# Mutating a minibinder against a Sphingomonas OmpA family protein

The binder covered a surface where helix, strand and loop meet on an OmpA family protein from Sphingomonas. The patch combined exposed methionine and aromatic side chains with several charged ones. The target sequence may represent just one domain of the protein.

Target: MLTSFLALLASAQAAAPPAPMMIFFDSGGREIRREWEPVLDEAAKTAAGGTRLRITGHSDRPGSAAVNRRFALGRAQVVADALVARGVPRAALTVVSEGEDNPFVPTADGVREIQNRRVDILPE

Starting design, a 63-residue minibinder: MKKSNEDYSLLLVKANLDIFRSGQSEEAKRKMRKILDDAEKELGDEADESLRDQIEFFRRFVA

The predicted pose of the binder on its target:
Amino acid sequence: MLTSFLALLASAQAAAPPAPMMIFFDSGGREIRREWEPVLDEAAKTAAGGTRLRITGHSDRPGSAAVNRRFALGRAQVVADALVARGVPRAALTVVSEGEDNPFVPTADGVREIQNRRVDILPE
Amino acid sequence: MKKSNEDYSLLLVKANLDIFRSGQSEEAKRKMRKILDDAEKELGDEADESLRDQIEFFRRFVA
């Protein structure tokens, strides 16, 4: 009987890593459209619980690595600023870019091939 | 009435948040797959570039 209770507690104890939260952007845009605000609200709620957030910008188009990196980082910074405006301490946020032209970066199948204008928010 | 691109985008936002909150439950993933199916069936070529990017990404995410 105790073993059954411990097994139940153990199987509920460790959740799988949370899926990333994502914000998608329009072509060439850095503005967060209103339908994505629930993502910012949830991310701010997660950070208020003491969780750090990794904010990763992704490039949307083939171009020079510098151009792609600039867009990706700019979008990630806009998301970070929106979270700070919601009361998240800057120290809780790590802002990075995945917009470099780097074929060895491990990605999910097809993710590198997607011309995606997005920012991922991942609890750490 | 027929759902718009923005209606489907908001449904996908909510479904992704459900996946996040549930620890990636199969129930939440099935709900997202249904939204993706409905969007493709209802909009087809009328889906704008942003929604097509979302559908392509989320399909792989919940495959």
């Amino acid at each position: 009987m105790l073993t059954s209770f411990l097994a139940l507690l153990a199987s509920a104890q460790a959740a799988a890593p949370p899926a990333p939260m994502m914000i998608f952007f329009d072509s060439g845009g850095r503005e967060i459209r209103r339908e994505w605000e629930p993502v910012l609200d949830e991310a701010a709620k997660t950070a208020a619980g003491g969780t750090r957030l990794r904010i990763t910008g992704h490039s949307d188009r083939p171009g020079s690595a510098a151009v792609n990196r600039r867009f990706a980082l700019g979008r990630a910074q806009v998301v970070a600023d929106a979270l700070v405006a919601r009361g998240v301490p800057r120290a809780a946020l790590t802002v990075v870019s995945e917009g470099e032209d780097n074929p060895f970066v491990p990605t999910a199948d097809g993710v590198r091939e997607i011309q995606n204008r997005r920012v991922d928010i991942l609890p750490e | 009435m027929k759902k718009s691109n923005e209606d489907y985008s908001l449904l996908l936002v909510k479904a992704n948040l459900d996946i996040f909150r549930s620890g990636q439950s199969e129930e939440a993933k099935r709900k997202m797959r249904k939204i993706l199916d409905d969007a493709e069936k209802e909009l087809g070529d009328e889906a704008d570039e942003s929604l097509r990017d979302q559908i392509e990404f989320f399909r792989r995410f919940v495959a």

Binder helix 1 lay along the target helix carrying E35, W36, P38, V39 and E42. Binder helix 3 crossed the target's strand residues M22 and F24 and reached R117 in a loop.

All structures and outcomes here were computed rather than measured, with each effect on binding judged from a model's assessment of the predicted interface. Each variant was built on the best design so far, the incumbent, and compared with it.

## F20K

F20K ranked about level with the starting design, which remained the incumbent. The helix 1 phenylalanine had touched target P18, M21, E42 and P123, whereas lysine kept only M21. Elsewhere, some packing was lost and some gained, including binder V13 against target P38. The tie suggested that an aromatic ring was dispensable here.

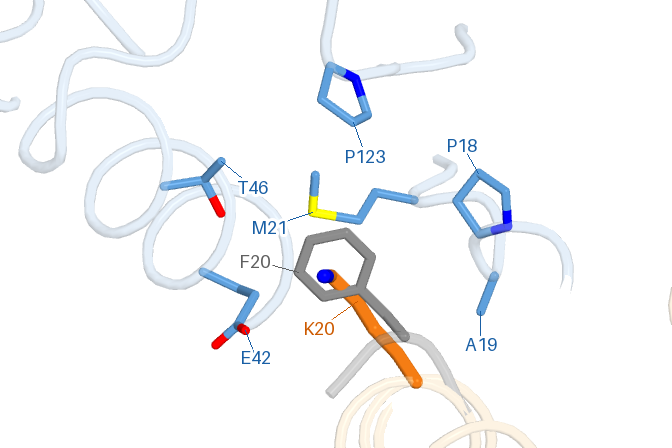
F20K near target P18, M21, E42 and P123, with the old side chain gray, the new one orange and target residues blue. These views use one predicted model apiece and draw its polar contacts as dashes; the text goes by what most predictions agree on, which may be fewer bonds.

## L17Y/R21K

The calculation strongly disfavored L17Y/R21K. In helix 1, L17 had nestled against target M21, P38, V39 and E42, while R21 formed a salt bridge with E42. The variant had no reliable predicted placement. Lysine preserves the positive charge, making the bulky tyrosine the likelier problem, though this pair could not separate them.

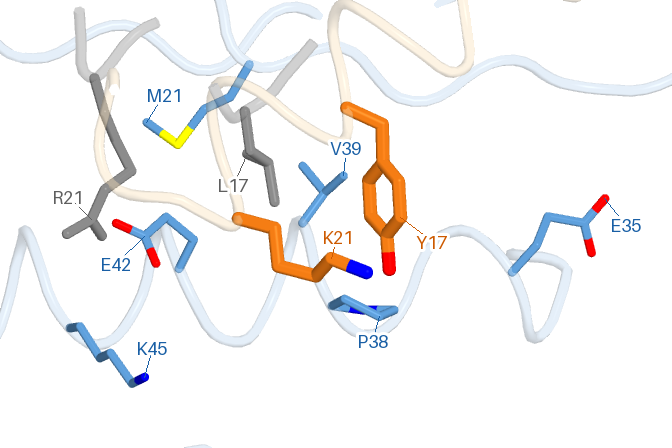
L17Y/R21K beside target M21, P38, V39 and E42.

## D53Q

D53Q underperformed in silico. The helix 3 aspartate had rested on target F24 and formed a salt bridge with R117. Glutamine still touched both and hydrogen-bonded to the target's F25 backbone, but the binder shifted, and its L17 lost contact with target P38 and V39. A neutral amide apparently could not replace the charge pair.

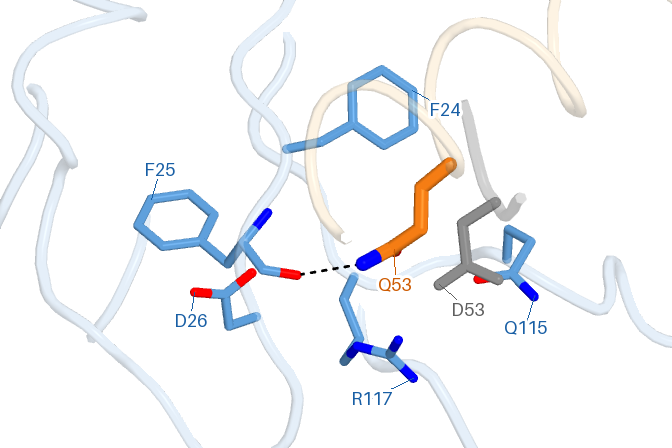
D53Q with target F24, F25 and R117.

## V13Q

V13Q was far less likely to bind, by the model. Valine in helix 1 had packed against target W36, and with glutamine no dependable pose emerged. A longer, polar side chain probably suited this nonpolar spot poorly, since burying an amide costs its hydrogen bonds to water.

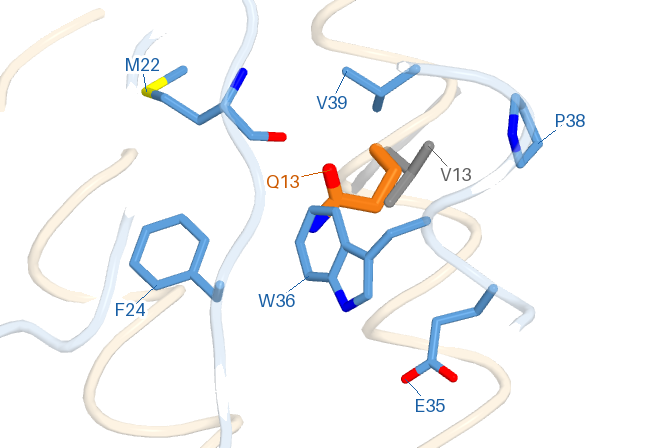
V13Q, overlaid on the earlier pose, near target W36, P38 and V39.

## F58R

F58R ranked far lower, and the model could not dock it convincingly. The helix 3 phenylalanine had covered target M22 and F24. Sulfur and aromatic rings make good partners for phenylalanine, whereas arginine would probably have brought an uncompensated charge onto this hydrophobic strand.

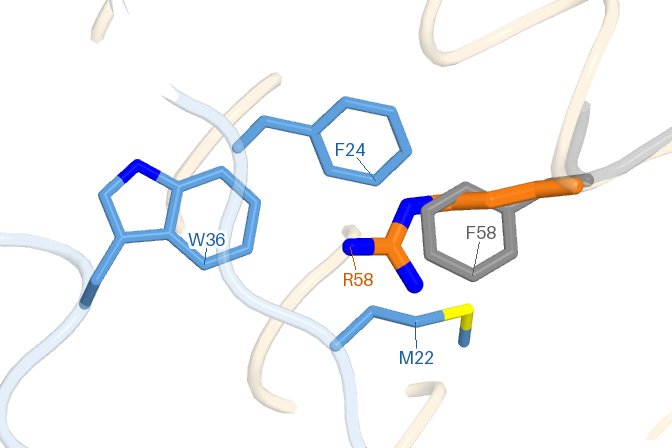
F58R, overlaid on the earlier pose, beside target M22, F24 and W36.

## L17Y

On its own, L17Y was computed to be highly unfavorable. Leucine's fit among target M21, P38, V39 and E42 gave way to an uncertain pose, perhaps because a rigid phenol ring was too large. Tyrosine alone was thus enough to reproduce the earlier double mutant's setback, leaving the effect of R21K unknown.

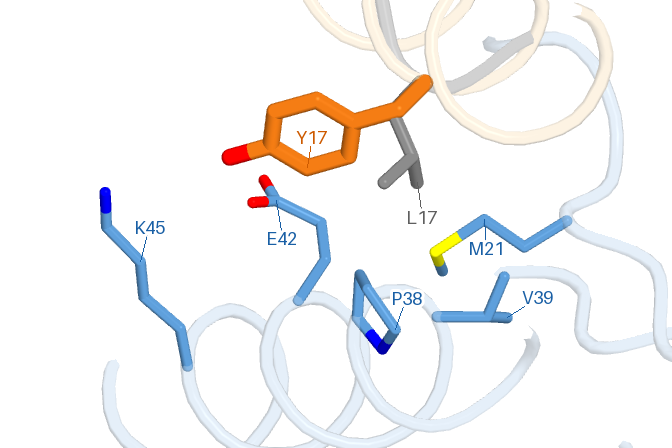
L17Y, overlaid on the earlier pose, among target M21, P38, V39 and E42.

## L17R/F61R

L17R/F61R underperformed badly in silico, with no trustworthy pose. It replaced both the leucine beside target M21 and V39 and the helix 3 phenylalanine on target A19 and P20. Either arginine could have disrupted nonpolar packing, even with target E42 near binder position 17.

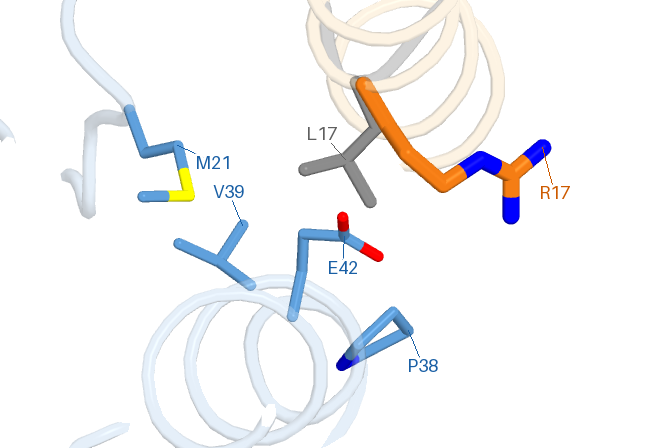
L17R, overlaid on the earlier pose, among target M21, P38, V39 and E42.

## N16Q/F20L

N16Q/F20L was more likely to bind, by the model, and became the incumbent. In helix 1, N16 had only grazed target P20, M21 and M22. Glutamine, one methylene longer, packed against M22 and hydrogen-bonded to its backbone. Leucine at binder position 20 kept target M21 and exchanged P18, E42 and P123 for F5 and A19. The new hydrogen bond was a plausible source of the gain, but the mutations were not tested separately.

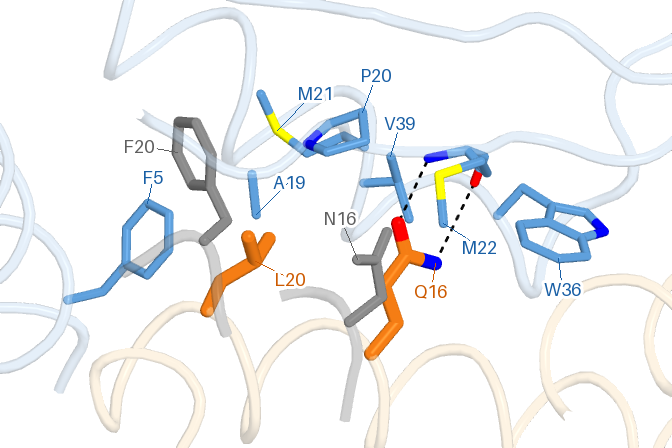
N16Q/F20L near target F5, A19, M21 and M22.

## D53R

D53R ranked far below the new incumbent and could not be placed with confidence. The aspartate had touched target F24 and N116 while pairing with R117. Reversing its charge presumably turned attraction into repulsion, consistent with the milder loss seen when glutamine neutralized it.

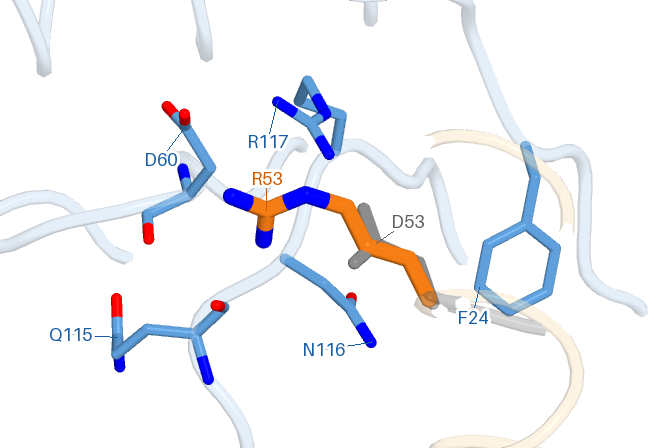
D53R, overlaid on the earlier pose, facing target F24, N116 and R117.

## D53Q/E56R

D53Q/E56R was heavily disfavored by the calculation, leaving no credible pose. Binder D53 again lost the charge that paired with target R117, while E56, also in helix 3, had merely brushed target I114. Extra positive charge near R117 may have compounded the loss, although D53Q alone had been tested on a different incumbent.

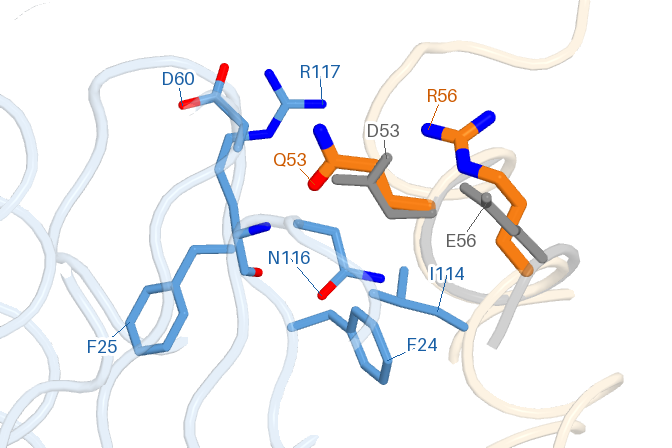
D53Q/E56R, overlaid on the earlier pose, near target F24, I114 and R117.

## F61Y

F61Y outperformed the incumbent in silico and replaced it. In the N16Q/F20L design, this phenylalanine near the end of helix 3 had no consistent target contact. Tyrosine packed against target M22, and binder L20 picked up target E42. The hydroxyl may have suited a partly exposed rim position, though no hydrogen bond appeared to explain the gain.

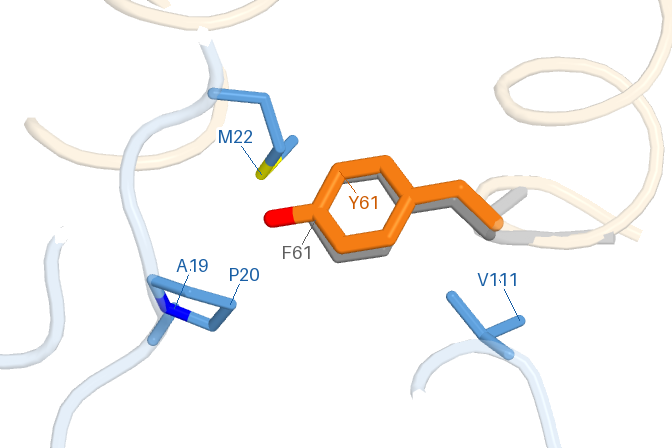
F61Y beside target A19, P20, M22 and V111.

## E6F

The model ranked E6F lower. Early in helix 1, E6 had begun near the like-charged target E35, but in the incumbent it formed a salt bridge with target R33. Phenylalanine instead leaned on target R34 and E35, and binder S9 gained a hydrogen bond to E35. On this charged edge, the new contacts apparently did not repay the lost ion pair.

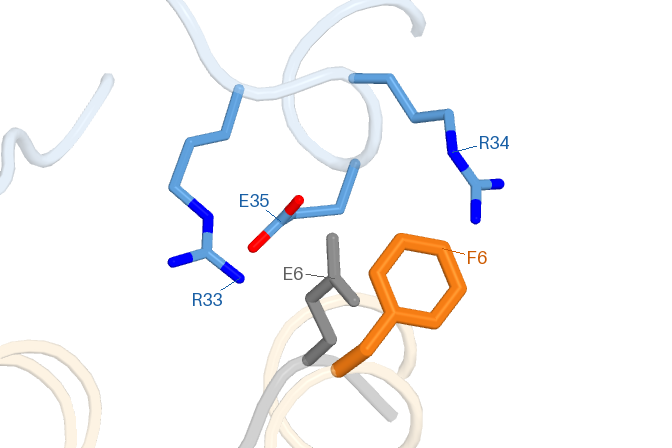
E6F near target R33, R34 and E35.

## R21L/E49Q

R21L/E49Q was much less likely to bind, by the model, and its pose was unresolved. Binder R21 had paired with target E42, while E49 in helix 3 had paired with target R117 and hydrogen-bonded to S27. Removing a salt bridge from each helix probably mattered, but their shares could not be assigned.

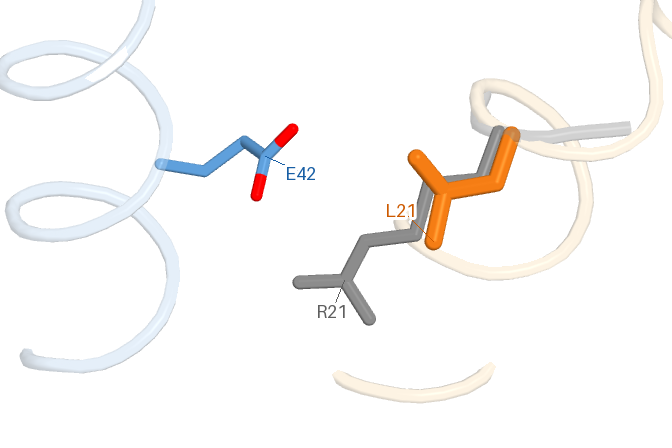
R21L, overlaid on the earlier pose, beside target E42.

## L20F

L20F was computed to be favorable and became the incumbent, carrying N16Q and F61Y forward. The restored phenylalanine kept leucine's contacts with target A19, M21 and E42 and also reached P123. Binder L17 gained packing against target M21 and V39, suggesting a better-seated helix 1. In hindsight, the earlier gain from N16Q/F20L more plausibly came from glutamine.

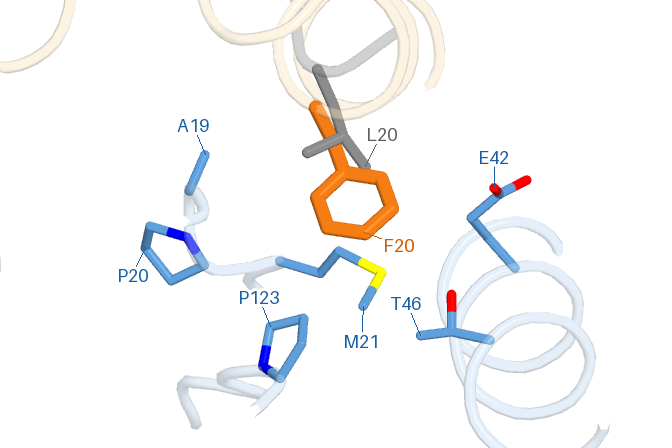
L20F among target A19, M21, E42 and P123.

## L10Y/R21Y

L10Y/R21Y ranked far lower in the calculation. Tyrosine at binder position 10 touched target E35, as leucine had. At position 21, it offered target E42 a hydrogen bond in place of a salt bridge, while binder D53 lost its packing on target F24 and N116. The missing charge was a reasonable suspect, but was not isolated.

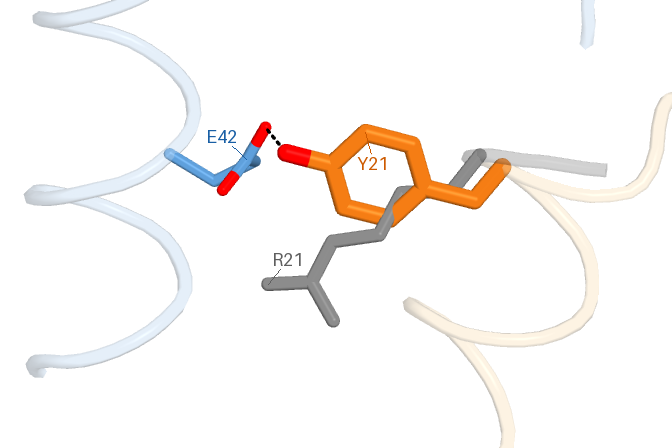
R21Y beside target E42.

## R60M/Y61F

R60M/Y61F made no clear difference in silico, so the incumbent stayed. At the end of helix 3, methionine kept arginine's contact with target I114 and added R112. Phenylalanine kept target M22 and added P20. This end seemed tolerant, though opposing effects could have cancelled, and the tie cautioned against treating tyrosine's hydroxyl as essential.

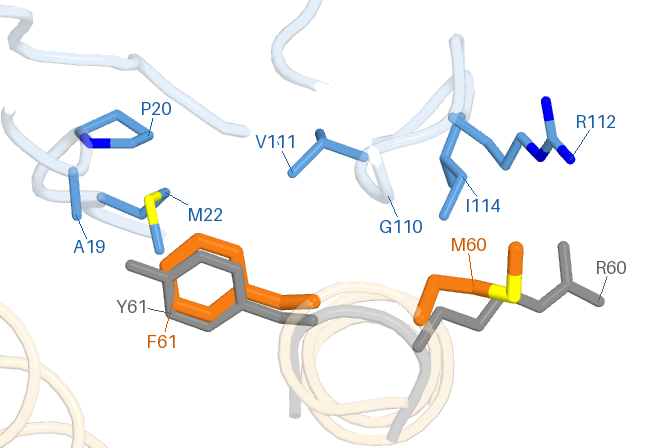
R60M/Y61F near target P20, M22, R112 and I114.

## R21Y/Q54F

The calculation strongly disfavored R21Y/Q54F, and the binder adopted a different pose. Binder position 21 left its salt bridge with target E42 for A19 and P20. Position 54 in helix 3 left target F24 and W36 for V111 and I114. These new hydrophobic contacts therefore accompanied a loss of the original arrangement, which either mutation might have caused.

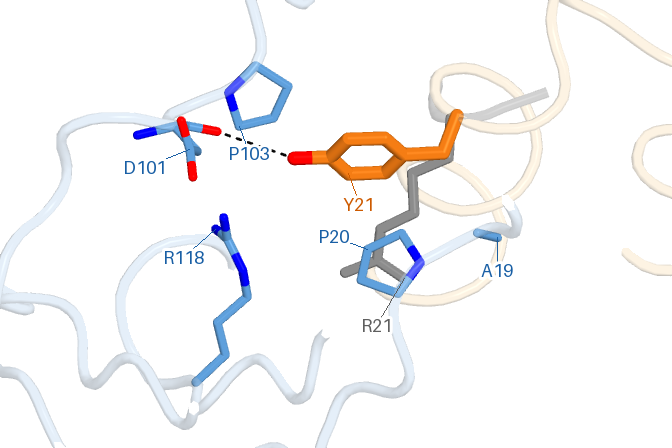
R21Y near target A19 and P20, with the old binder overlaid on the new pose.

## L10Y/D53A

L10Y/D53A fell far down the model's ranking, without a convincing pose. Binder L10 had rested on target E35, and D53 on F24 and N116. Alanine could not retain aspartate's salt bridge to target R117, which fitted the other results at position 53, although the tyrosine may also have contributed.

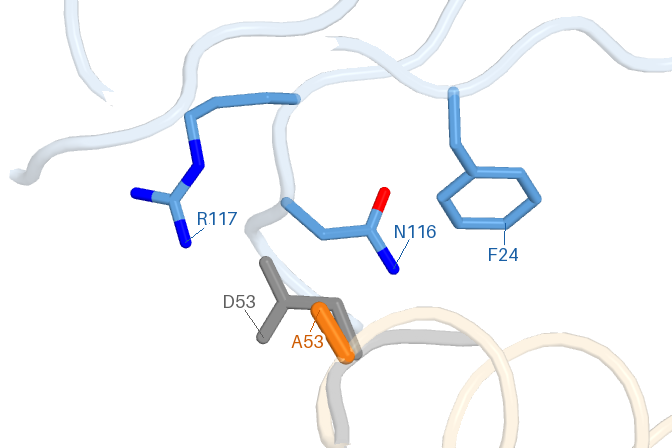
D53A, overlaid on the earlier pose, near target F24, N116 and R117.

## F57E

F57E was computed to be very unfavorable, and no stable placement was predicted. The helix 3 ring had sat among target M22, F24, V111, I114 and R118. Despite the nearby arginine, glutamate probably sacrificed too much packing and put a charge in largely nonpolar surroundings.

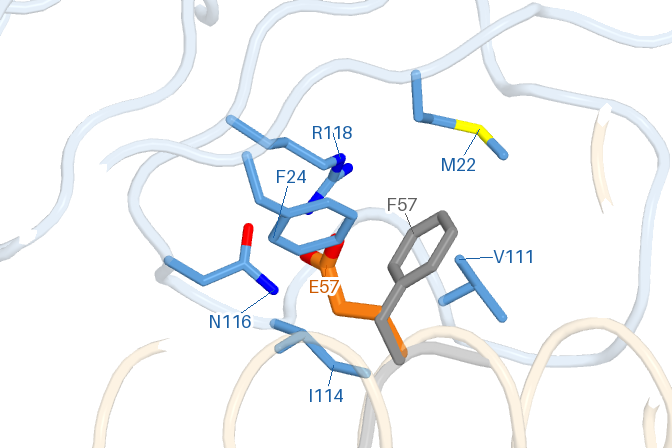
F57E, overlaid on the earlier pose, among target M22, F24, V111, I114 and R118.

## The final design

The best design overall emerged from L20F and differed from the start only by N16Q/F61Y. It ranked far higher than the starting design, with a confidently predicted interface.

Final design: MKKSNEDYSLLLVKAQLDIFRSGQSEEAKRKMRKILDDAEKELGDEADESLRDQIEFFRRYVA

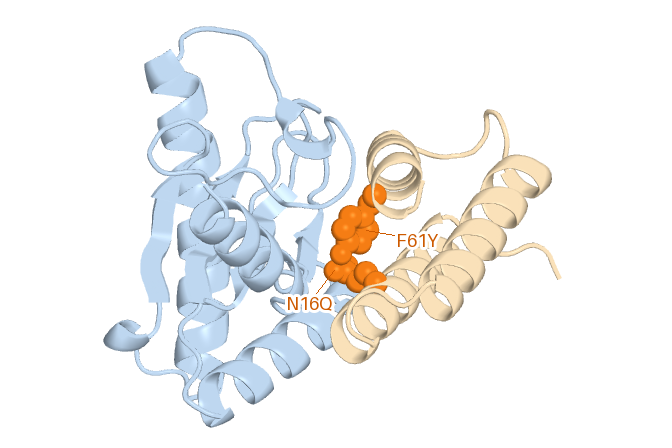
The final complex, with the target pale blue, the binder pale orange and side chains that differ from the start as orange spheres.

## What this target wants from a binder

The predictions favored a hydrophobic center. Binder F57 and F58 covered target M22 and F24, while the compact aliphatic V13 and L17 fitted the patch formed by target M21, W36, P38 and V39. Beside them, the preferred design had Q16 reaching the target's M22 backbone and Y61 against its side chain. Phenylalanine beat leucine at binder position 20, although lysine was tolerated in the starting design.

Around that center, the predictions favored complementary charges: binder D53 against target R117 and binder E6 against target R33. The salt bridges from binder R21 to target E42 and binder E49 to target R117 also looked worth keeping, though they were changed only in combinations.

The calculations argued against charge at binder positions 57 and 58, a long polar side chain at 13, a bulky ring at 17, and removal or reversal of the negative charge at 53.